# Shaping an antibody against a Chryseobacterium TonB domain

An arginine in a loop, with its long, positively charged side chain, is the landmark of this site on a TonB C-terminal domain-containing protein from Chryseobacterium. Around it, helices, strands and other loops offer a mix of polar and hydrophobic groups.

The target sequence: MKKLIVLVLLISFAKVFAQENAMPNKEIVSSNNNIYEEVDKMPEYPGGLNLFRKNFSQNFDISKINGSGTMKSEVQFVISKEGMITDITVTGNNRSMNKEMERTIKALSITRWKPAEIKGYPVKYKFRLPMTMNL

The starting antibody Fv: VH: QVELVQSGAEVKKPGESLKISCKGSGYDFSYLPIGWVRQAPGKGLEWMGIINPKESVTRYSPSFQGQVTISADKSISTAYLQWSSLKASDTAMYYCATQAPGMNQFAYWGQGTLVTVSS VL: DIALTQPASVSGSPGQSITISCTGTSSNIGAFDSVSWYQQHPGKAPKLMIYDVSNRPSGVSNRFSGSKSGNTASLTISGLQAEDEADYYCSSPTGNGLYSVFGGGTKLTVL

Folding the sequences together gives this model.
Amino acid sequence: MKKLIVLVLLISFAKVFAQENAMPNKEIVSSNNNIYEEVDKMPEYPGGLNLFRKNFSQNFDISKINGSGTMKSEVQFVISKEGMITDITVTGNNRSMNKEMERTIKALSITRWKPAEIKGYPVKYKFRLPMTMNL
Amino acid sequence: QVELVQSGAEVKKPGESLKISCKGSGYDFSYLPIGWVRQAPGKGLEWMGIINPKESVTRYSPSFQGQVTISADKSISTAYLQWSSLKASDTAMYYCATQAPGMNQFAYWGQGTLVTVSS
Amino acid sequence: DIALTQPASVSGSPGQSITISCTGTSSNIGAFDSVSWYQQHPGKAPKLMIYDVSNRPSGVSNRFSGSKSGNTASLTISGLQAEDEADYYCSSPTGNGLYSVFGGGTKLTVL
């Protein structure tokens, strides 16, 4: 079996729009459904982001991946105002890798995050998780 | 107003199958995880497992993995706890409970379903 | 999994303060600020009294307070009243936060 090298680039700040630089007051922030990437407090996984990475790696099943060579995928998901994982999307050139990325995030979706905040109000936040592997 | 209503008490024999239910109302059922807790007669609470109804993803404590099946039907806002073959040691009160928005703890509880397994 | 350790029973007189301990490990209580406490009267479903170590849900008396130090969480009930007589359970995430565990329960008697 060839040695598999998996490089997980956890959670990079993807630019999700918050295009208005008007200062949202508490009422506006609490009532809108915009998805943010620049926030006063980042969303927090219980036990920390390193535990999230560990849980992802332990749940990701390499045996489900078909193909060889270098494969790249990126899963994106939203942490809702209630701290739930929603709106899971995956891009990449390998269908079985994309499916496994999505399945792994769904498997972790039971755990509620502490949501991101702007001015003390919870907001939707988009995370990106790129992944590169060689078979 | 969040409400969880469980199916009625069950009297069964060892080896029989059983599926008990928990119907949620007053909230978006598919959005909040719902779990099951066992309490044997005179004993404490045991965390059994939880389901995210939106994604149909379940998680079990190691003690219950492979012993029961948790499922949900979003179209009727109902979660289920199911045994393929009951044992006398399954005699207990079974509670369903849901996590509230913004927390990972069980904020709302059903009334309980007493399951009695005896020959 | 092993239940979190609670004393089997605790007692106090009306008006006193009592504390119920809940001891786990660095893999549960020590790893998460998510300890919760539940009150259960005989024949009733449990009721959430404290979540995330020290937060009270709406409608829970401020006589109930929670804290945590290291691997031990504590529930304190001040101004003890007869209706506080019940079983109390702590709970924490465990298994890398992927599931939860309850303590063994504490019977509170109000003398």

Every structure and outcome here comes from computational prediction, judged at the binding interface, and none is measured. Binder residues carry H: or L: for the heavy or light chain, and target residues have no prefix. Numbering is sequential along each chain.

At the start, the CDR-H3 loop meets that arginine, R112. CDR-H1 lies against S80, E82 and M84, CDR-H2 follows the stretch from K106 to I110, and the light chain covers the region from P46 to Q58. Each round modifies the template, meaning the best design so far.

## Round 1

What happens when H:N104→S and L:F32→L are made together? The pair underperforms in silico and is dropped.

Serine still rests on R112 but lacks the asparagine's hydrogen bond to its backbone. Leucine only grazes P46, G47 and L51, where the phenylalanine ring lies snugly. Either loss could account for the result.

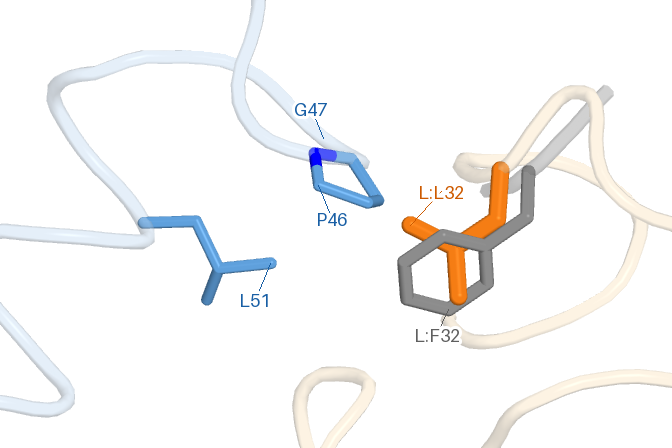
L:F32→L beside P46, G47 and L51, with the old side chain gray, the new one orange and target residues blue. The close-ups each come from a single predicted structure, whose polar contacts are dashed; some don't hold up in repeat predictions, and the text doesn't count them.

## Round 2

How does the design fare with H:Y31→R and L:G97→E? It is far less likely to bind, by the model, so the template stays.

The tyrosine hydrogen-bonds to S80 and E82 and leans on E82 and M84, while the glycine just brushes T111. Neither replacement can be placed reliably, so contacts cannot explain the decline.

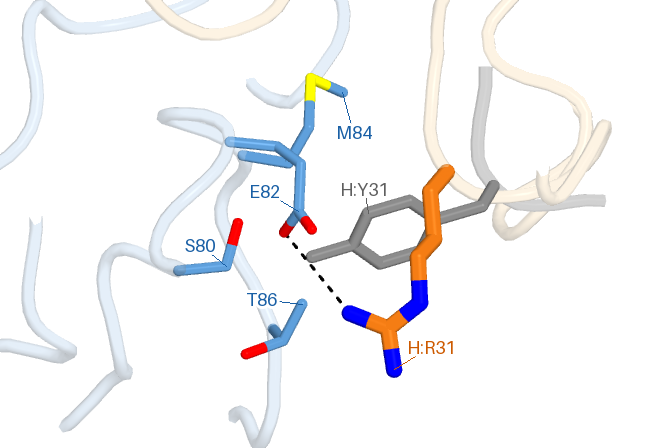
H:Y31→R near S80, E82, M84 and T86.

## Round 3

What about H:Y31→H alone? It is predicted to be harmless, but brings no gain and is not kept.

Histidine gives up the hydrogen bonds to S80 and E82 and only skims M84 and R112. The tyrosine's bonds apparently matter less than their presence suggests.

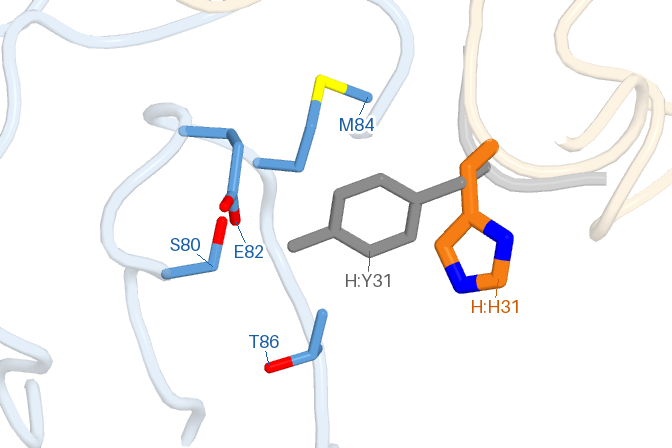
H:Y31→H with S80, E82, M84 and T86.

## Round 4

What follows from H:K54→R with H:E55→Y? This combination is expected to enhance affinity and becomes the template.

Arginine settles against T86, which lysine hardly reaches. Tyrosine trades the glutamate's salt bridge with K106 for a hydrogen bond to the I85 backbone, and lies against I88, K106 and S109. Nearby, H:N52 gains a hydrogen bond to the S109 backbone, as does H:R59 to N59. A ring with a polar tip plausibly suits this partly hydrophobic surface, though this round cannot separate the substitutions.

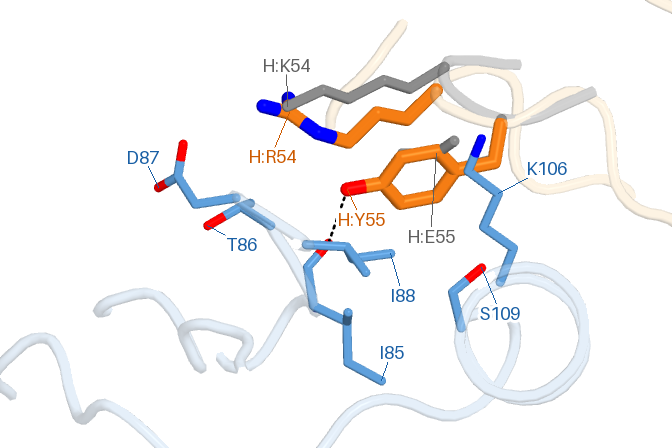
H:E55→Y and H:K54→R among I85, T86, I88, K106 and S109.

## Round 5

How do H:Y55→L and H:N104→V compare with the template? They underperform badly in silico and are discarded.

Leucine touches I85 but loses the tyrosine's hydrogen bond and its wider packing. Valine, like serine earlier, stays against R112 without bonding to its backbone. H:V57 also lets go of I110, and H:R59 of N59. Stripping polar groups from two loops may be the cost, despite some new packing by CDR-H1.

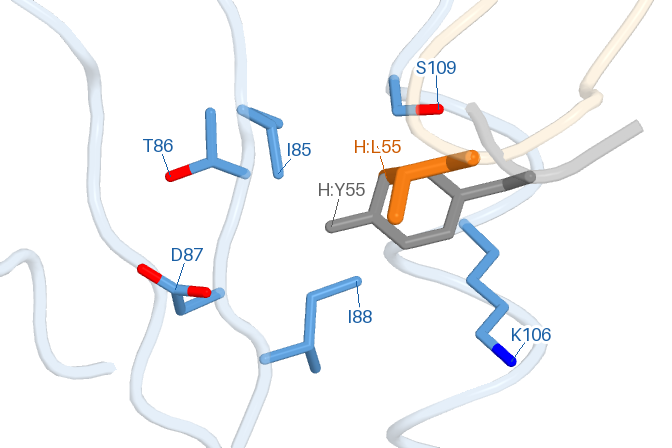
H:Y55→L among I85, I88, K106 and S109.

## Round 6

Does anything change with H:N52→D and L:S100→G? The design is about as likely to bind, by the model, and the template stands.

Aspartate keeps a hydrogen bond to S109, loses the one to its backbone and adds contact with I110. Neither residue at L:100 steadily meets the target. Elsewhere, the bond to the I85 backbone passes from H:Y55 to H:R54, so gains and losses may cancel.

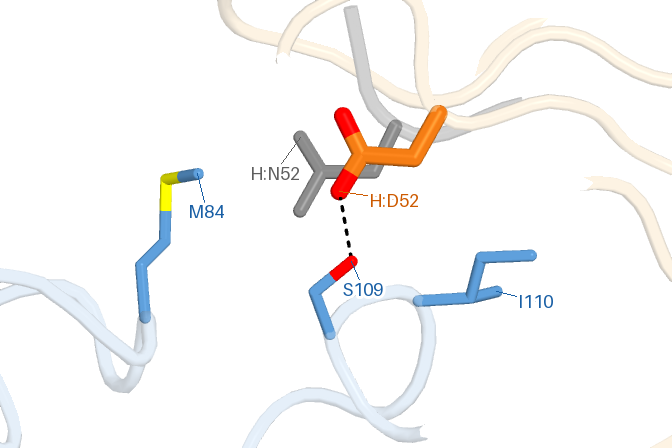
H:N52→D beside M84, S109 and I110.

## Round 7

What is the effect of H:R54→T? Affinity is expected to stay about the same, and arginine remains in the template.

Threonine gives up the packing against T86 and finds no lasting partner. Since that contact seems dispensable, the tyrosine at H:55 is the likelier source of the gain in round 4.

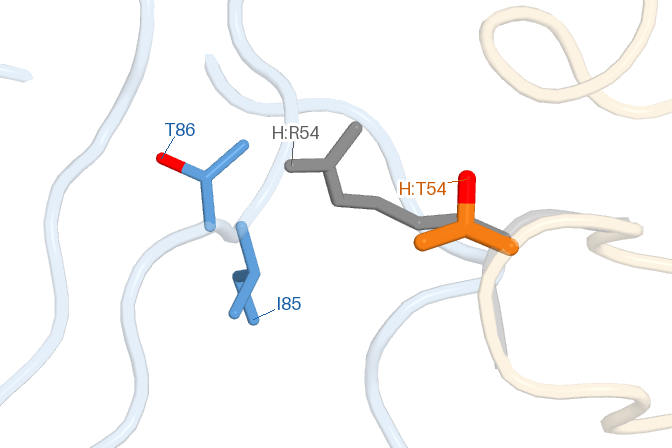
H:R54→T next to I85 and T86.

## Round 8

Where do H:Y31→M and H:P101→W leave the design? It performs on a par with the template in silico, and neither is adopted.

Methionine lies against E82, as the tyrosine does in this template. Tryptophan, for all its bulk, makes only the same glancing contact with R112 as proline. H:Y55 loses its bond to I85 without evident cost, which hints that this bond alone does not explain round 5.

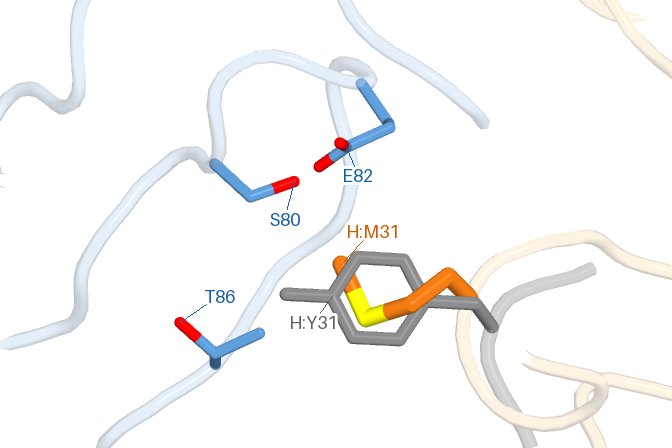
H:Y31→M near S80, E82 and T86.

## Round 9

How does L:F32→I do on its own? The substitution is predicted to be harmless, though it is not carried forward.

Isoleucine holds on to P46 and G47 while losing L51. An aromatic ring therefore seems optional, provided a hydrophobic side chain still sits against that loop.

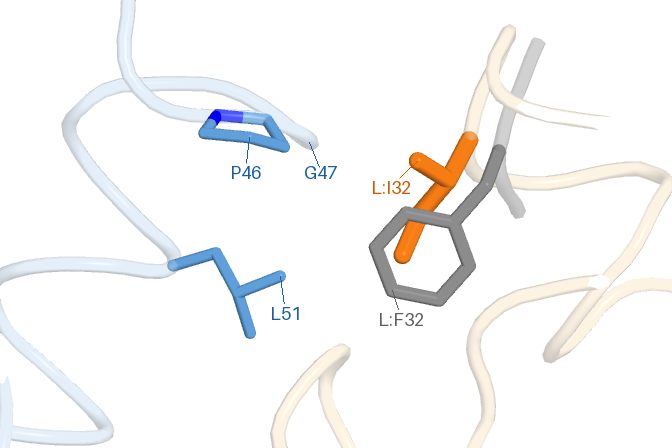
L:F32→I beside P46, G47 and L51.

## Round 10

What comes of H:Q99→E together with H:M103→Y? The pair outperforms the template in silico and replaces it.

The glutamine's hydrogen bond to R112 gives way to a backbone hydrogen bond and packing from glutamate. Where methionine bonds to R112 through its backbone, tyrosine spreads across P46, T111 and R112. H:P33 and H:P101 also engage the arginine, although H:N104 loses its bond there. A negative charge near R112 and a broader aromatic surface could each contribute.

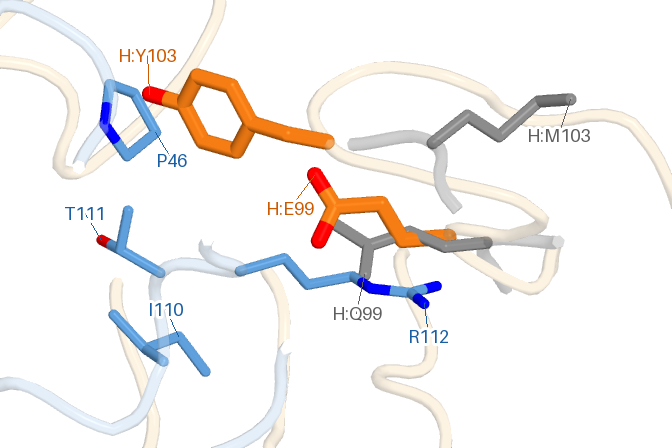
H:M103→Y and H:Q99→E with P46, I110, T111 and R112.

## Round 11

What do two histidines, H:N52→H and H:G102→H, bring? They are predicted to be harmful and are left behind.

At H:52, the ring presses on M84, S109 and I110 but lacks the asparagine's hydrogen bonds to S109. At H:102, contact with R112 stays faint. The missing bonds are a reasonable suspect, but replacing a flexible glycine might also strain CDR-H3.

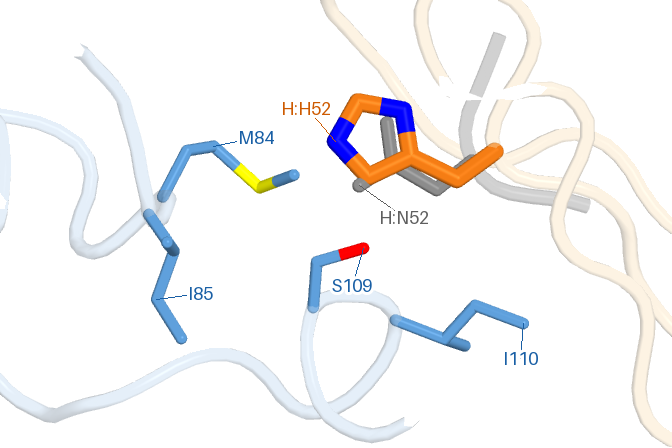
H:N52→H among M84, I85, S109 and I110.

## Round 12

And if the substitution is H:N52→R? Little change in affinity is expected, so asparagine stays.

Arginine lies along M84 and S109 and hydrogen-bonds to the backbones of I85 and S109. The surrounding contacts shift much as in round 11, with H:Y31 gaining and H:R54 and H:E99 losing. This suggests that H:52 tolerates bulk when a bond to S109 survives.

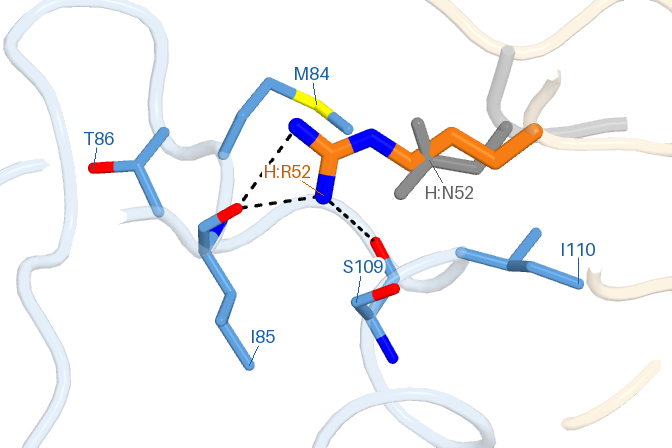
H:N52→R among M84, I85, T86, S109 and I110.

## Round 13

How does the interface respond to H:E99→K and L:F32→K? They are expected to reduce affinity sharply, and the template is unchanged.

Lysine at H:99 loses the glutamate's hold on R112, perhaps through repulsion between positive charges. Lysine at L:32 scarcely meets P46, G47 and L51, a nonpolar patch with little to offer a charge. H:P33 and H:P101 also release R112. The blame cannot be assigned to either substitution alone.

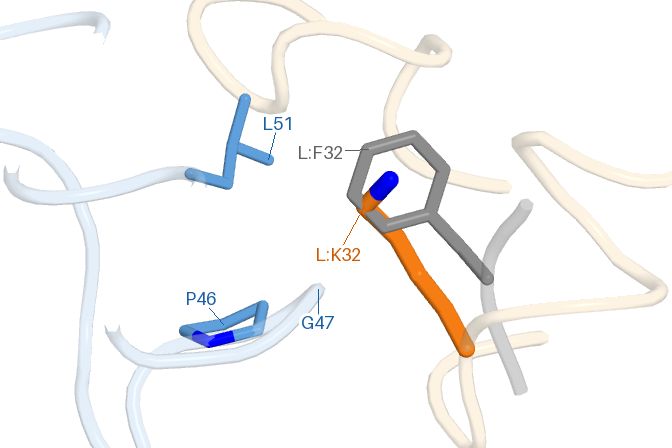
L:F32→K beside P46, G47 and L51.

## Round 14

What does H:P33→L do? It makes the design more likely to bind, by the model, and enters the template.

Proline rests on M84 and R112, whereas leucine spans M84 and I110, plausibly a better match for its branched hydrocarbon. H:Y27 now hydrogen-bonds to E82 and H:Y31 meets M84, while H:E99 loses its backbone bond and packing with R112. Part of the benefit may come from CDR-H1 resettling without the rigid proline.

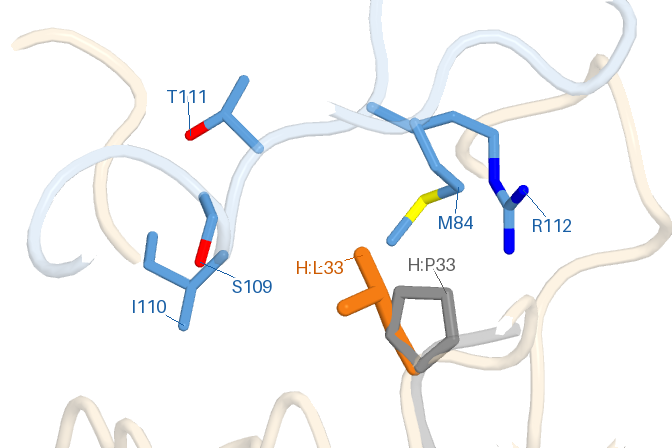
H:P33→L among M84, S109, I110, T111 and R112.

## Round 15

What results from H:N52→G with L:G97→I? The pair underperforms in silico and is not kept.

Glycine at H:52 has no side chain to bond with S109, and isoleucine at L:97 loses the backbone hydrogen bond to T111. Bonds from H:Y55, H:G102 and L:N96 vanish too. The result fits a need for bonding to S109, though the light-chain substitution may share responsibility.

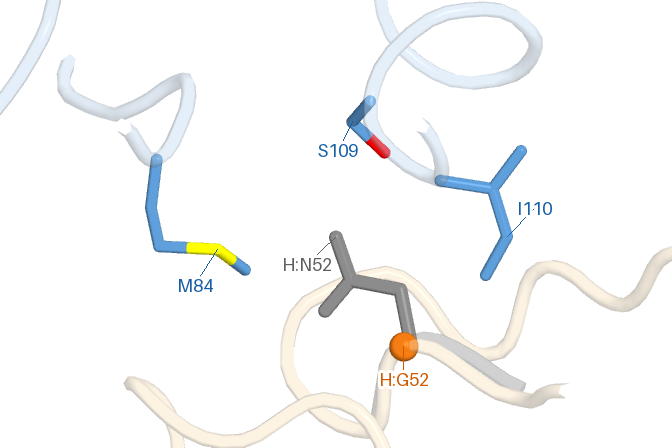
H:N52→G beside M84, S109 and I110.

## The resulting design

The best design is the template from round 14, which far outperforms the start in silico and has a confidently predicted interface. It carries H:P33→L, H:K54→R, H:E55→Y, H:Q99→E and H:M103→Y.

Its sequence: VH: QVELVQSGAEVKKPGESLKISCKGSGYDFSYLLIGWVRQAPGKGLEWMGIINPRYSVTRYSPSFQGQVTISADKSISTAYLQWSSLKASDTAMYYCATEAPGYNQFAYWGQGTLVTVSS VL: DIALTQPASVSGSPGQSITISCTGTSSNIGAFDSVSWYQQHPGKAPKLMIYDVSNRPSGVSNRFSGSKSGNTASLTISGLQAEDEADYYCSSPTGNGLYSVFGGGTKLTVL

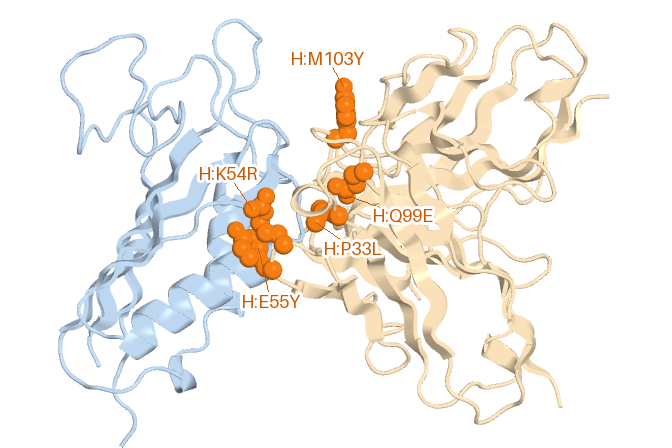
The whole final complex, with the target pale blue, the binder pale orange and side chains that differ from the start as orange spheres.

## What this target wants

The predictions favor a binder that surrounds R112 and covers the hydrophobic residues nearby. In CDR-H3, that means an acid at H:99, which forms a salt bridge with R112 in the final model, together with tyrosine at H:103. They also favor leucine at H:33 between M84 and I110, and tyrosine at H:55 across I88, K106 and S109.

H:52 appears to need a side chain that hydrogen-bonds to S109, as asparagine, aspartate and arginine all do. L:32 suits phenylalanine or isoleucine against P46 and G47. There is more freedom at H:54 and H:101, and H:31 accepts histidine or methionine.

The warnings all come from paired substitutions, so they are less certain. The predictions disfavor lysines facing R112 and the P46 patch, aliphatic replacements for H:Y55 and H:N104, loss of the S109 bond, and larger residues in place of L:G97.